The starting design is a 123-residue nanobody that sits against a loop and neighbouring strands of its target, the bacterial small ribosomal subunit protein uS8.

Target sequence: MANHDPISDMLTRIRNASEKRHESTKVPASRMSRSIAKVLQQEGFIAEISEQGEGVRTELVLGLKYSGKHRQPTIRSMQRVSKPGLRIYKNTRGLPKVLGGLGVAIISTSKGVMSDRDARKQGVGGEVLCYVY

Starting design: QVQLVESGGGLVQAGGSLRLSCAASGRTSSINTMGWFRQAPGKERESVAAIILSDGSAHYADSVKGRFTISRDNSKNTVYLQMNSLKPEDTAVYYCAAEARPWAGAPDDYDYWGQGTQVTVSS

This is the structural model for those sequences.
């Protein structure tokens, strides 16, 4: 069975590159990967987003962030929550807070992919894609 | 159940330091994460720092990065918040909190809370 979960693959690429202190990482471009990357950037977990290539070979290039004397990755962990075969939905009141708000949950809603913070502000729930912290 | 007891709060001049302690007791083997929150009068309670007990990784609010350090003792039953370069804006009641592990799929909310310790930073 080939790639069942492109989101999980994206998260793995980002996590691995961050652990190795790479300057950036590449993921296949798609509507979903662009949306997730935008939330990560808005929440301060990645730096710039750019695109390379053409057509189906287009890739997102995600700038990775580090801080402090020891260059600790800004992204410490990324966890896939909703999976093919076991999708996790929450209404607005049930949206998770990651580490009390120090992290983010990325939510796929009827109004787009957004942080748990933004989803609460807009009064929407949705599918919990991943936690980042 | 788990009980959390904070200590180390007090009055300090701006630029000073304090070290808060939080001792956990009871059924502590289920605790996955411990953290510190603070609440100033008239403001919402906010997360300040968290430490994941299994690997010791620490996470901080932007407002305290570089000034505060969360750590734990070897038993993993006590966590500390070292607060340096304190500012009047850090004045608040500081709460220790712990997240026990309900099994997979539970929200990442803190289940247990201490009663809080006052930190006052005079200008």
């Amino acid at each position: 069975m080939a790639n069942h979960d492109p989101i999980s693959d994206m998260l793995t690429r980002i996590r691995n590159a961050s652990e190795k202190r790479h300057e950036s990482t590449k993921v296949p471009a798609s509507r979903m990967s662009r949306s997730i990357a935008k939330v990560l950037q808005q929440e301060g977990f990645i730096a710039e987003i750019s695109e390379q290539g053409e057509g189906v070979r287009t890739e997102l290039v995600l700038g990775l962030k580090y801080s402090g004397k020891h260059r600790q990755p800004t992204i410490r962990s990324m966890q896939r929550v909703s999976k093919p075969g076991l999708r996790i939905y929450k209404n607005t009141r049930g949206l998770p807070k990651v580490l009390g708000g120090l992290g983010v949950a990325i939510i796929s809603t009827s109004k787009g992919v957004m942080s748990d913070r933004d989803a609460r502000k807009q009064g929407v729930g949705g599918e919990v894609l991943c936690y980042v912290y | 159940q788990v009980q959390l007891v904070e200590s180390g709060g007090g009055l300090v001049q701006a630029g000073g330091s304090l070290r808060l302690s939080c001792a956990a007791s009871g059924r502590t083997s289920s605790i996955n994460t411990m953290g510190w929150f603070r609440q100033a009068p008239g403001k919402e309670r906010e997360s300040v720092a968290a430490i994941i007990l299994s690997d010791g990784s620490a996470h901080y609010a932007d407002s305290v990065k570089g000034r505060f350090t969360i750590s734990r003792d070897n038993s993993k039953n006590t966590v500390y918040l070292q607060m340096n370069s304190l500012k009047p804006e850090d004045t608040a009641v500081y709460y220790c909190a712990a997240e026990a592990r309900p099994w997979a799929g539970a929200p990442d909310d803190y289940d247990y809370w201490g009663q809080g310790t006052q930190v006052t930073v005079s200008s």

Numbering runs sequentially along each chain, without an antibody scheme. The target's loop residue L99 is surrounded by the binder's A50 and H59 in CDR2 and Y110 in CDR3. H59 also touches target R76 and Y133, and binder I52 meets Y133 too. From the framework, S47 hydrogen-bonds to the backbone of target L99 and lies against G100 and L102, while binder F37 rests on G100.

All structures and binding effects here come from computation, not measurement. Each step makes replacements in the reference, the best design so far, and they carry forward only if the prediction improves.

Which direction does the affinity for the target move with D109->G/Y110->N?

Prediction: Sharply downward. In the reference's CDR3, D109 only grazes target K97, but Y110 lies against L99. The variant has no reliable pose to inspect, though losing an aromatic ring beside that leucine is a plausible cost.

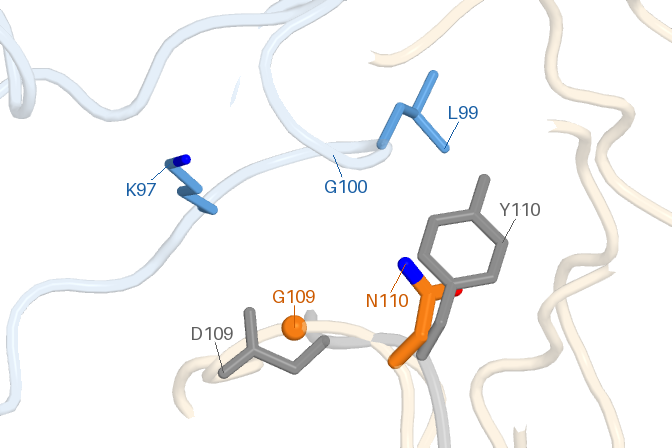
D109->G/Y110->N near target K97, L99 and G100, with old side chains gray, new ones orange and target residues blue. Here and below, any dashes link polar atoms that lie close in one sampled model; only those that persist from model to model count as bonds in the text.

Verdict on Y110->S?

Prediction: Detrimental. The small, polar serine loses the tyrosine's contact with target L99, and the binder shifts. This lone replacement suggests that the ring helps seat the nanobody on the loop.

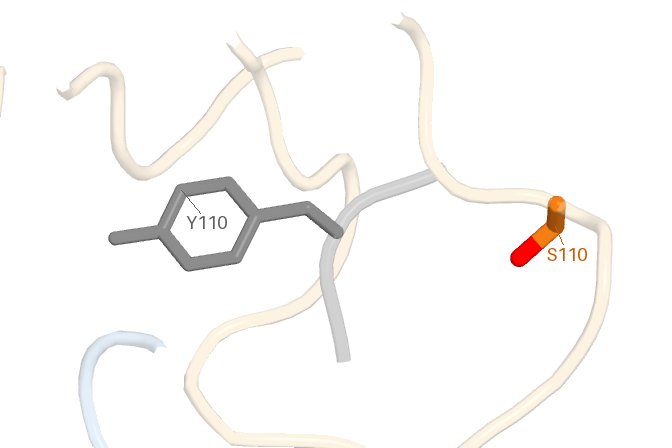
Y110->S, with the old binder laid onto the new pose and no target residue near enough to draw.

Does T33->E/H59->F compromise recognition of the target?

Prediction: Yes, recognition is compromised. T33 in CDR1 originally brushes target L99, while binder H59 spans target R76, L99 and Y133. The variant cannot be placed with confidence. A charge near the leucine or the loss of histidine's polar ring atoms could be responsible.

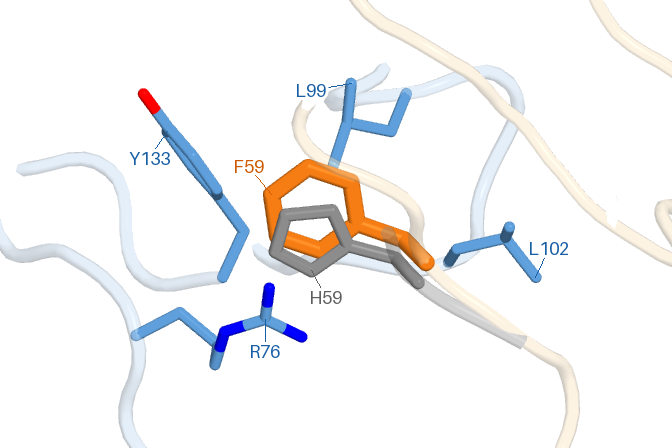
H59->F among target R76, L99, L102 and Y133.

What is the binding consequence of D108->V?

Prediction: Enhanced binding, and this variant becomes the reference. The CDR3 aspartate hardly reaches target P96 and K97, whereas valine nestles against both, plus V98 and Y131. Binder P107 also gains packing with target L99 and Y133, and a backbone-to-backbone hydrogen bond with L99. A nonpolar side chain seems to let CDR3 settle onto this largely hydrophobic patch.

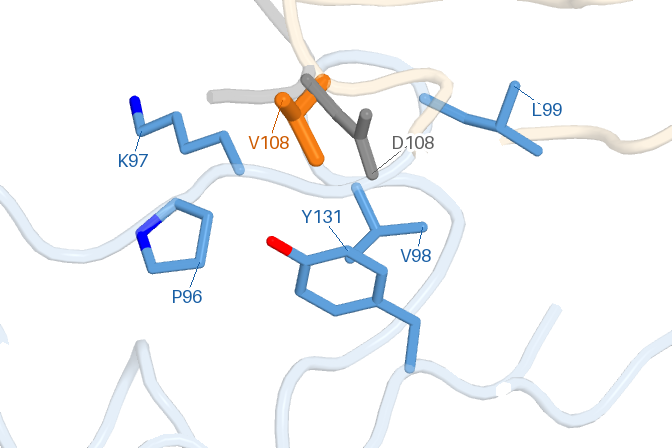
D108->V beside target P96, K97, V98, L99 and Y131.

Which way does affinity move with S57->I/A106->T?

Prediction: Downward. Isoleucine in CDR2 leans on target R76 as serine does, but threonine in CDR3 loses alanine's contact with target Y131. That loss may matter, although neither replacement is tested alone.

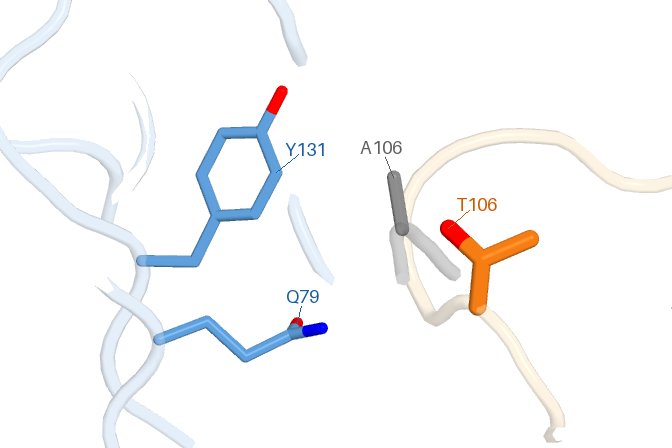
A106->T near target Q79 and Y131.

Verdict on S57->N?

Prediction: Neutral, so the reference keeps serine. Asparagine turns simple packing against target R76 into a hydrogen bond. Such a bond may only repay the cost of taking both partners away from water.

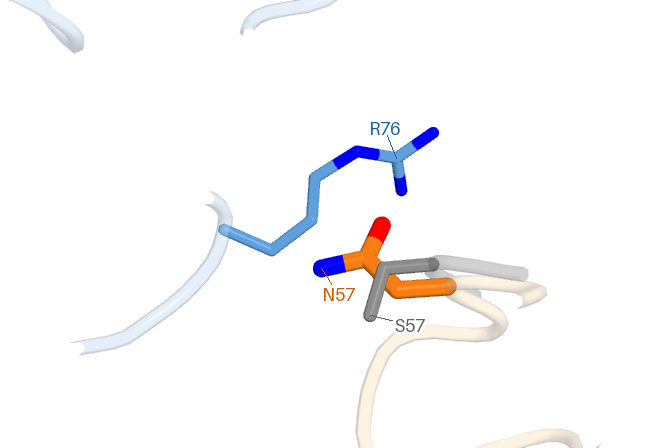
S57->N next to target R76.

Does A58->W compromise recognition?

Prediction: Yes, recognition suffers. The CDR2 alanine just skims target R76. Tryptophan lies against target Q72 and hydrogen-bonds to it through both backbone and side chain, but binder A50 loses touch with target L99. New contacts at the rim may be poor compensation for one at the centre.

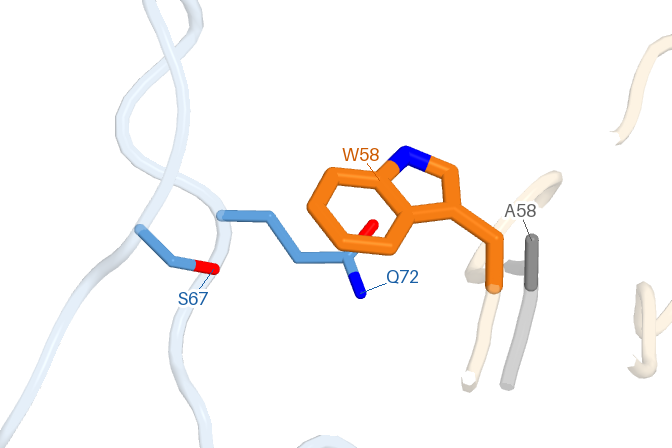
A58->W near target S67 and Q72.

What does V108->E mean for binding?

Prediction: Reduced binding. Valine's packing with target P96, K97, V98 and Y131 gives way to glancing contacts. Both acidic residues fare worse than valine here, which suggests that the patch disfavors a carboxylate despite the nearby lysine.

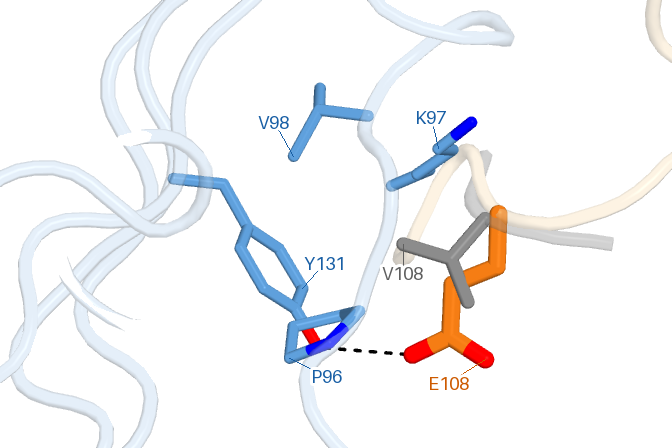
V108->E beside target P96, K97, V98 and Y131.

Where does affinity go with I52->N/H59->R/G105->Y/V108->L?

Prediction: Far downward. In the reference, I52 meets target Y133, H59 spans target R76, L99, L102 and Y133, G105 grazes target Q79 and Y131, and V108 fills the hydrophobic patch. No dependable pose emerges for the variant. Arginine might repel target R76, and the larger CDR3 residues might crowd the interface, but these effects cannot be separated.

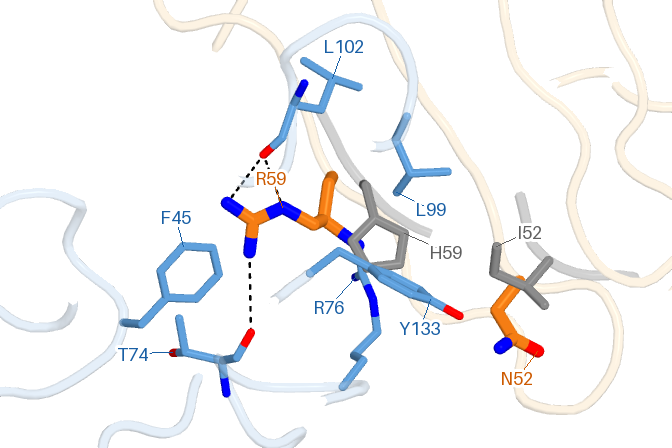
H59->R/I52->N with target residues including R76, L99, L102 and Y133.

Verdict on A50->V/A104->G?

Prediction: Strongly detrimental. Valine keeps alanine's contact with target L99 and adds L102, while CDR3 position 104 stays clear of the target either way. The contacts do not explain the drop, though crowding at position 50 is one possibility.

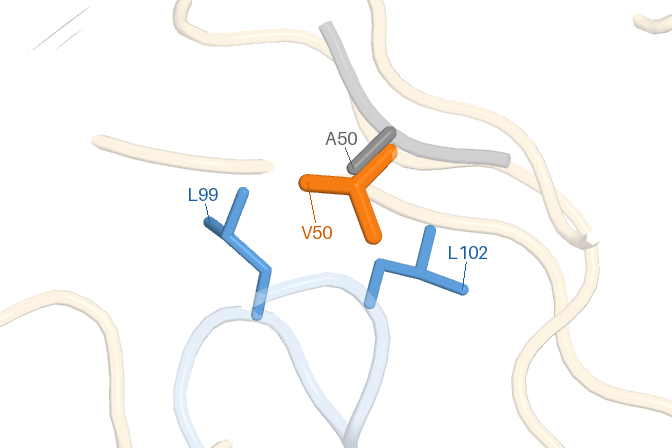
A50->V against target L99 and L102.

Does A50->R/A104->T/P107->K/Y110->R compromise recognition?

Prediction: Yes, severely. Binder A104 has no lasting contact, but A50, P107 and Y110 all enclose target L99, with P107 also bonded to its backbone. The variant's placement is uncertain. Surrounding a leucine with long, positively charged side chains probably spoils its nonpolar setting.

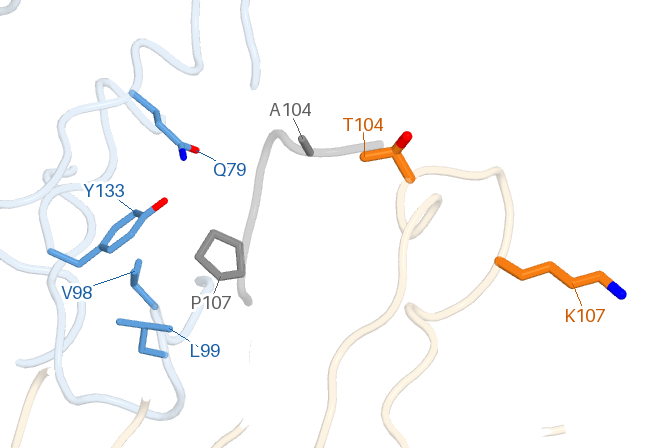
P107->K/A104->T laid onto the earlier design's pose, near target Q79, V98, L99 and Y133.

What is the binding consequence of H59->W/D109->E?

Prediction: Enhanced binding, and both replacements enter the reference. Tryptophan covers target R76, L99, L102 and Y133, as histidine does. The backbone of binder A58 gains a hydrogen bond to R76, while binder I52 parts from Y133. Neither acid at 109 holds a contact, so the broader ring is the likelier cause, though it is not isolated.

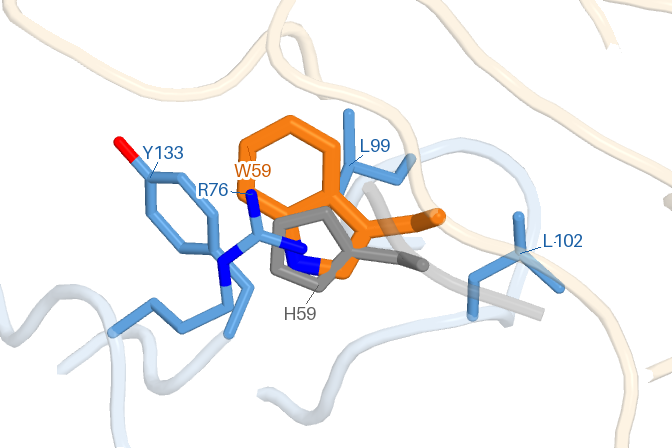
H59->W among target R76, L99, L102 and Y133.

Which direction does affinity move with S57->N/W59->V/A104->L/Y110->P?

Prediction: Steeply downward. Valine no longer reaches target R76, proline loses target L99, and binder positions 57 and 104 still make little or no contact. The nanobody shifts, separating its A106 from target Y133 and its V108 from target V98, and breaking P107's backbone bond. Removing both aromatic rings plausibly unseats it.

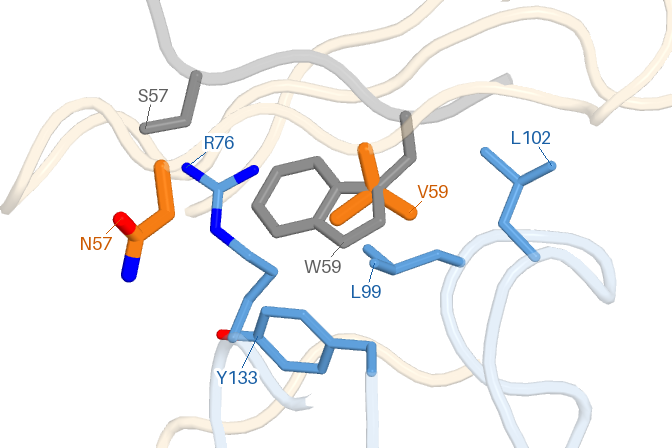
W59->V/S57->N near target R76, L99, L102 and Y133.

Verdict on S57->N/A58->D/W103->A/A104->G?

Prediction: Beneficial, making this the reference. N57 hydrogen-bonds to target R76, which serine only brushes, and D58 keeps the backbone bond to that arginine while adding a salt bridge. In CDR3, position 103 remains without a stable contact and G104 now grazes target Q79. Since S57->N alone is neutral in an earlier reference, the charge pair is an appealing explanation, but any of the replacements may contribute.

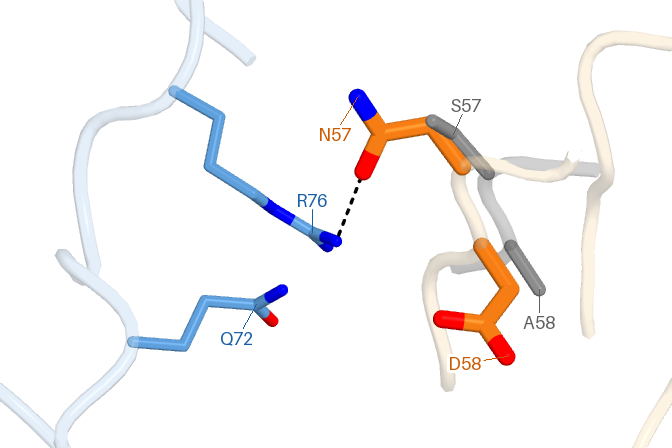
A58->D/S57->N beside target Q72 and R76.

Does N57->S/W59->H/G105->L/A106->T compromise recognition?

Prediction: Yes, markedly. Serine touches target R76 without asparagine's hydrogen bond, and binder D58 loses its backbone bond there. Histidine keeps tryptophan's partners with a smaller ring, while L105 loses glycine's faint contact with target Q79. T106 retains target Y131, adds Y133 and hydrogen-bonds to Q79, and binder I52 regains Y133. A looser hold on R76 may outweigh those gains.

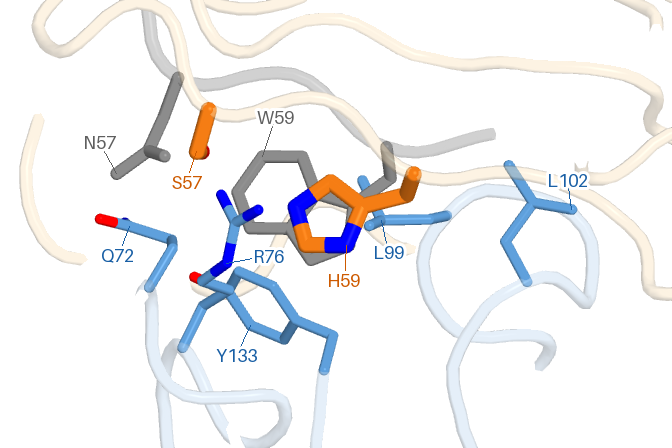
W59->H/N57->S with target Q72, R76, L99, L102 and Y133.

What does S29->F/D58->T/W59->H/V108->E mean for binding?

Prediction: Greatly reduced binding. Position 29 in CDR1 stays off the target. Threonine gives up both the salt bridge and the backbone bond to target R76. Histidine again keeps tryptophan's partners, and binder I52 returns to target Y133. Glutamate touches target P96 and hydrogen-bonds to Y131, but loses V98. The costs around the arginine and the hydrophobic patch probably add together.

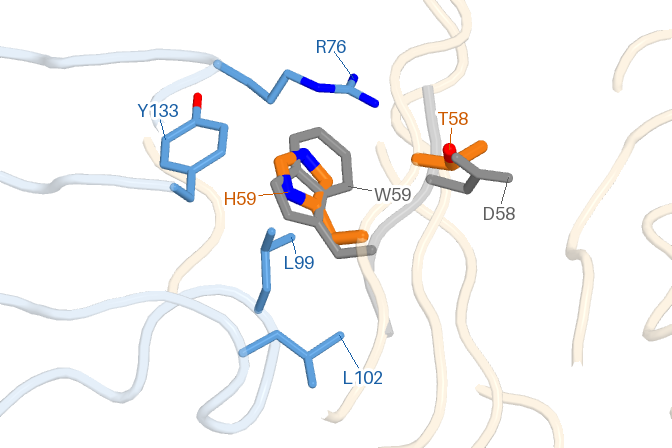
W59->H/D58->T near target R76, L99, L102 and Y133.

The best design overall carries S57->N/A58->D/H59->W/W103->A/A104->G/D108->V/D109->E. It is predicted to bind far better than the start, and its interface is modelled with confidence.

Final design: QVQLVESGGGLVQAGGSLRLSCAASGRTSSINTMGWFRQAPGKERESVAAIILSDGNDWYADSVKGRFTISRDNSKNTVYLQMNSLKPEDTAVYYCAAEARPAGGAPVEYDYWGQGTQVTVSS

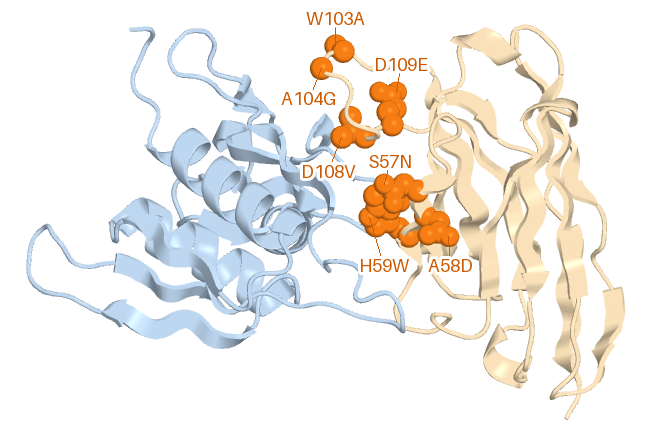
The whole final complex, with the target pale blue, the binder pale orange and side chains that differ from the start as orange spheres.

The predictions favor a binder that encloses target L99 in nonpolar surface: a small alanine at 50, proline at 107 with its backbone hydrogen bond, and tyrosine at 110, supported by framework F37 and S47. They favor a compact hydrophobic valine at 108 against target P96, V98 and Y131, with binder A106 alongside. They also favor a broad tryptophan at 59 spanning target R76, L99, L102 and Y133, with asparagine at 57 and aspartate at 58 engaging R76, although the support for these comes from combined replacements.

They disfavor an acid at 108 and loss of the ring at 110. Less directly, they argue against added bulk at 50 or 58, a smaller residue at 59, and charges crowded around target L99. Extra hydrogen bonds at the rim bring no predicted gain in designs that also give up central contacts.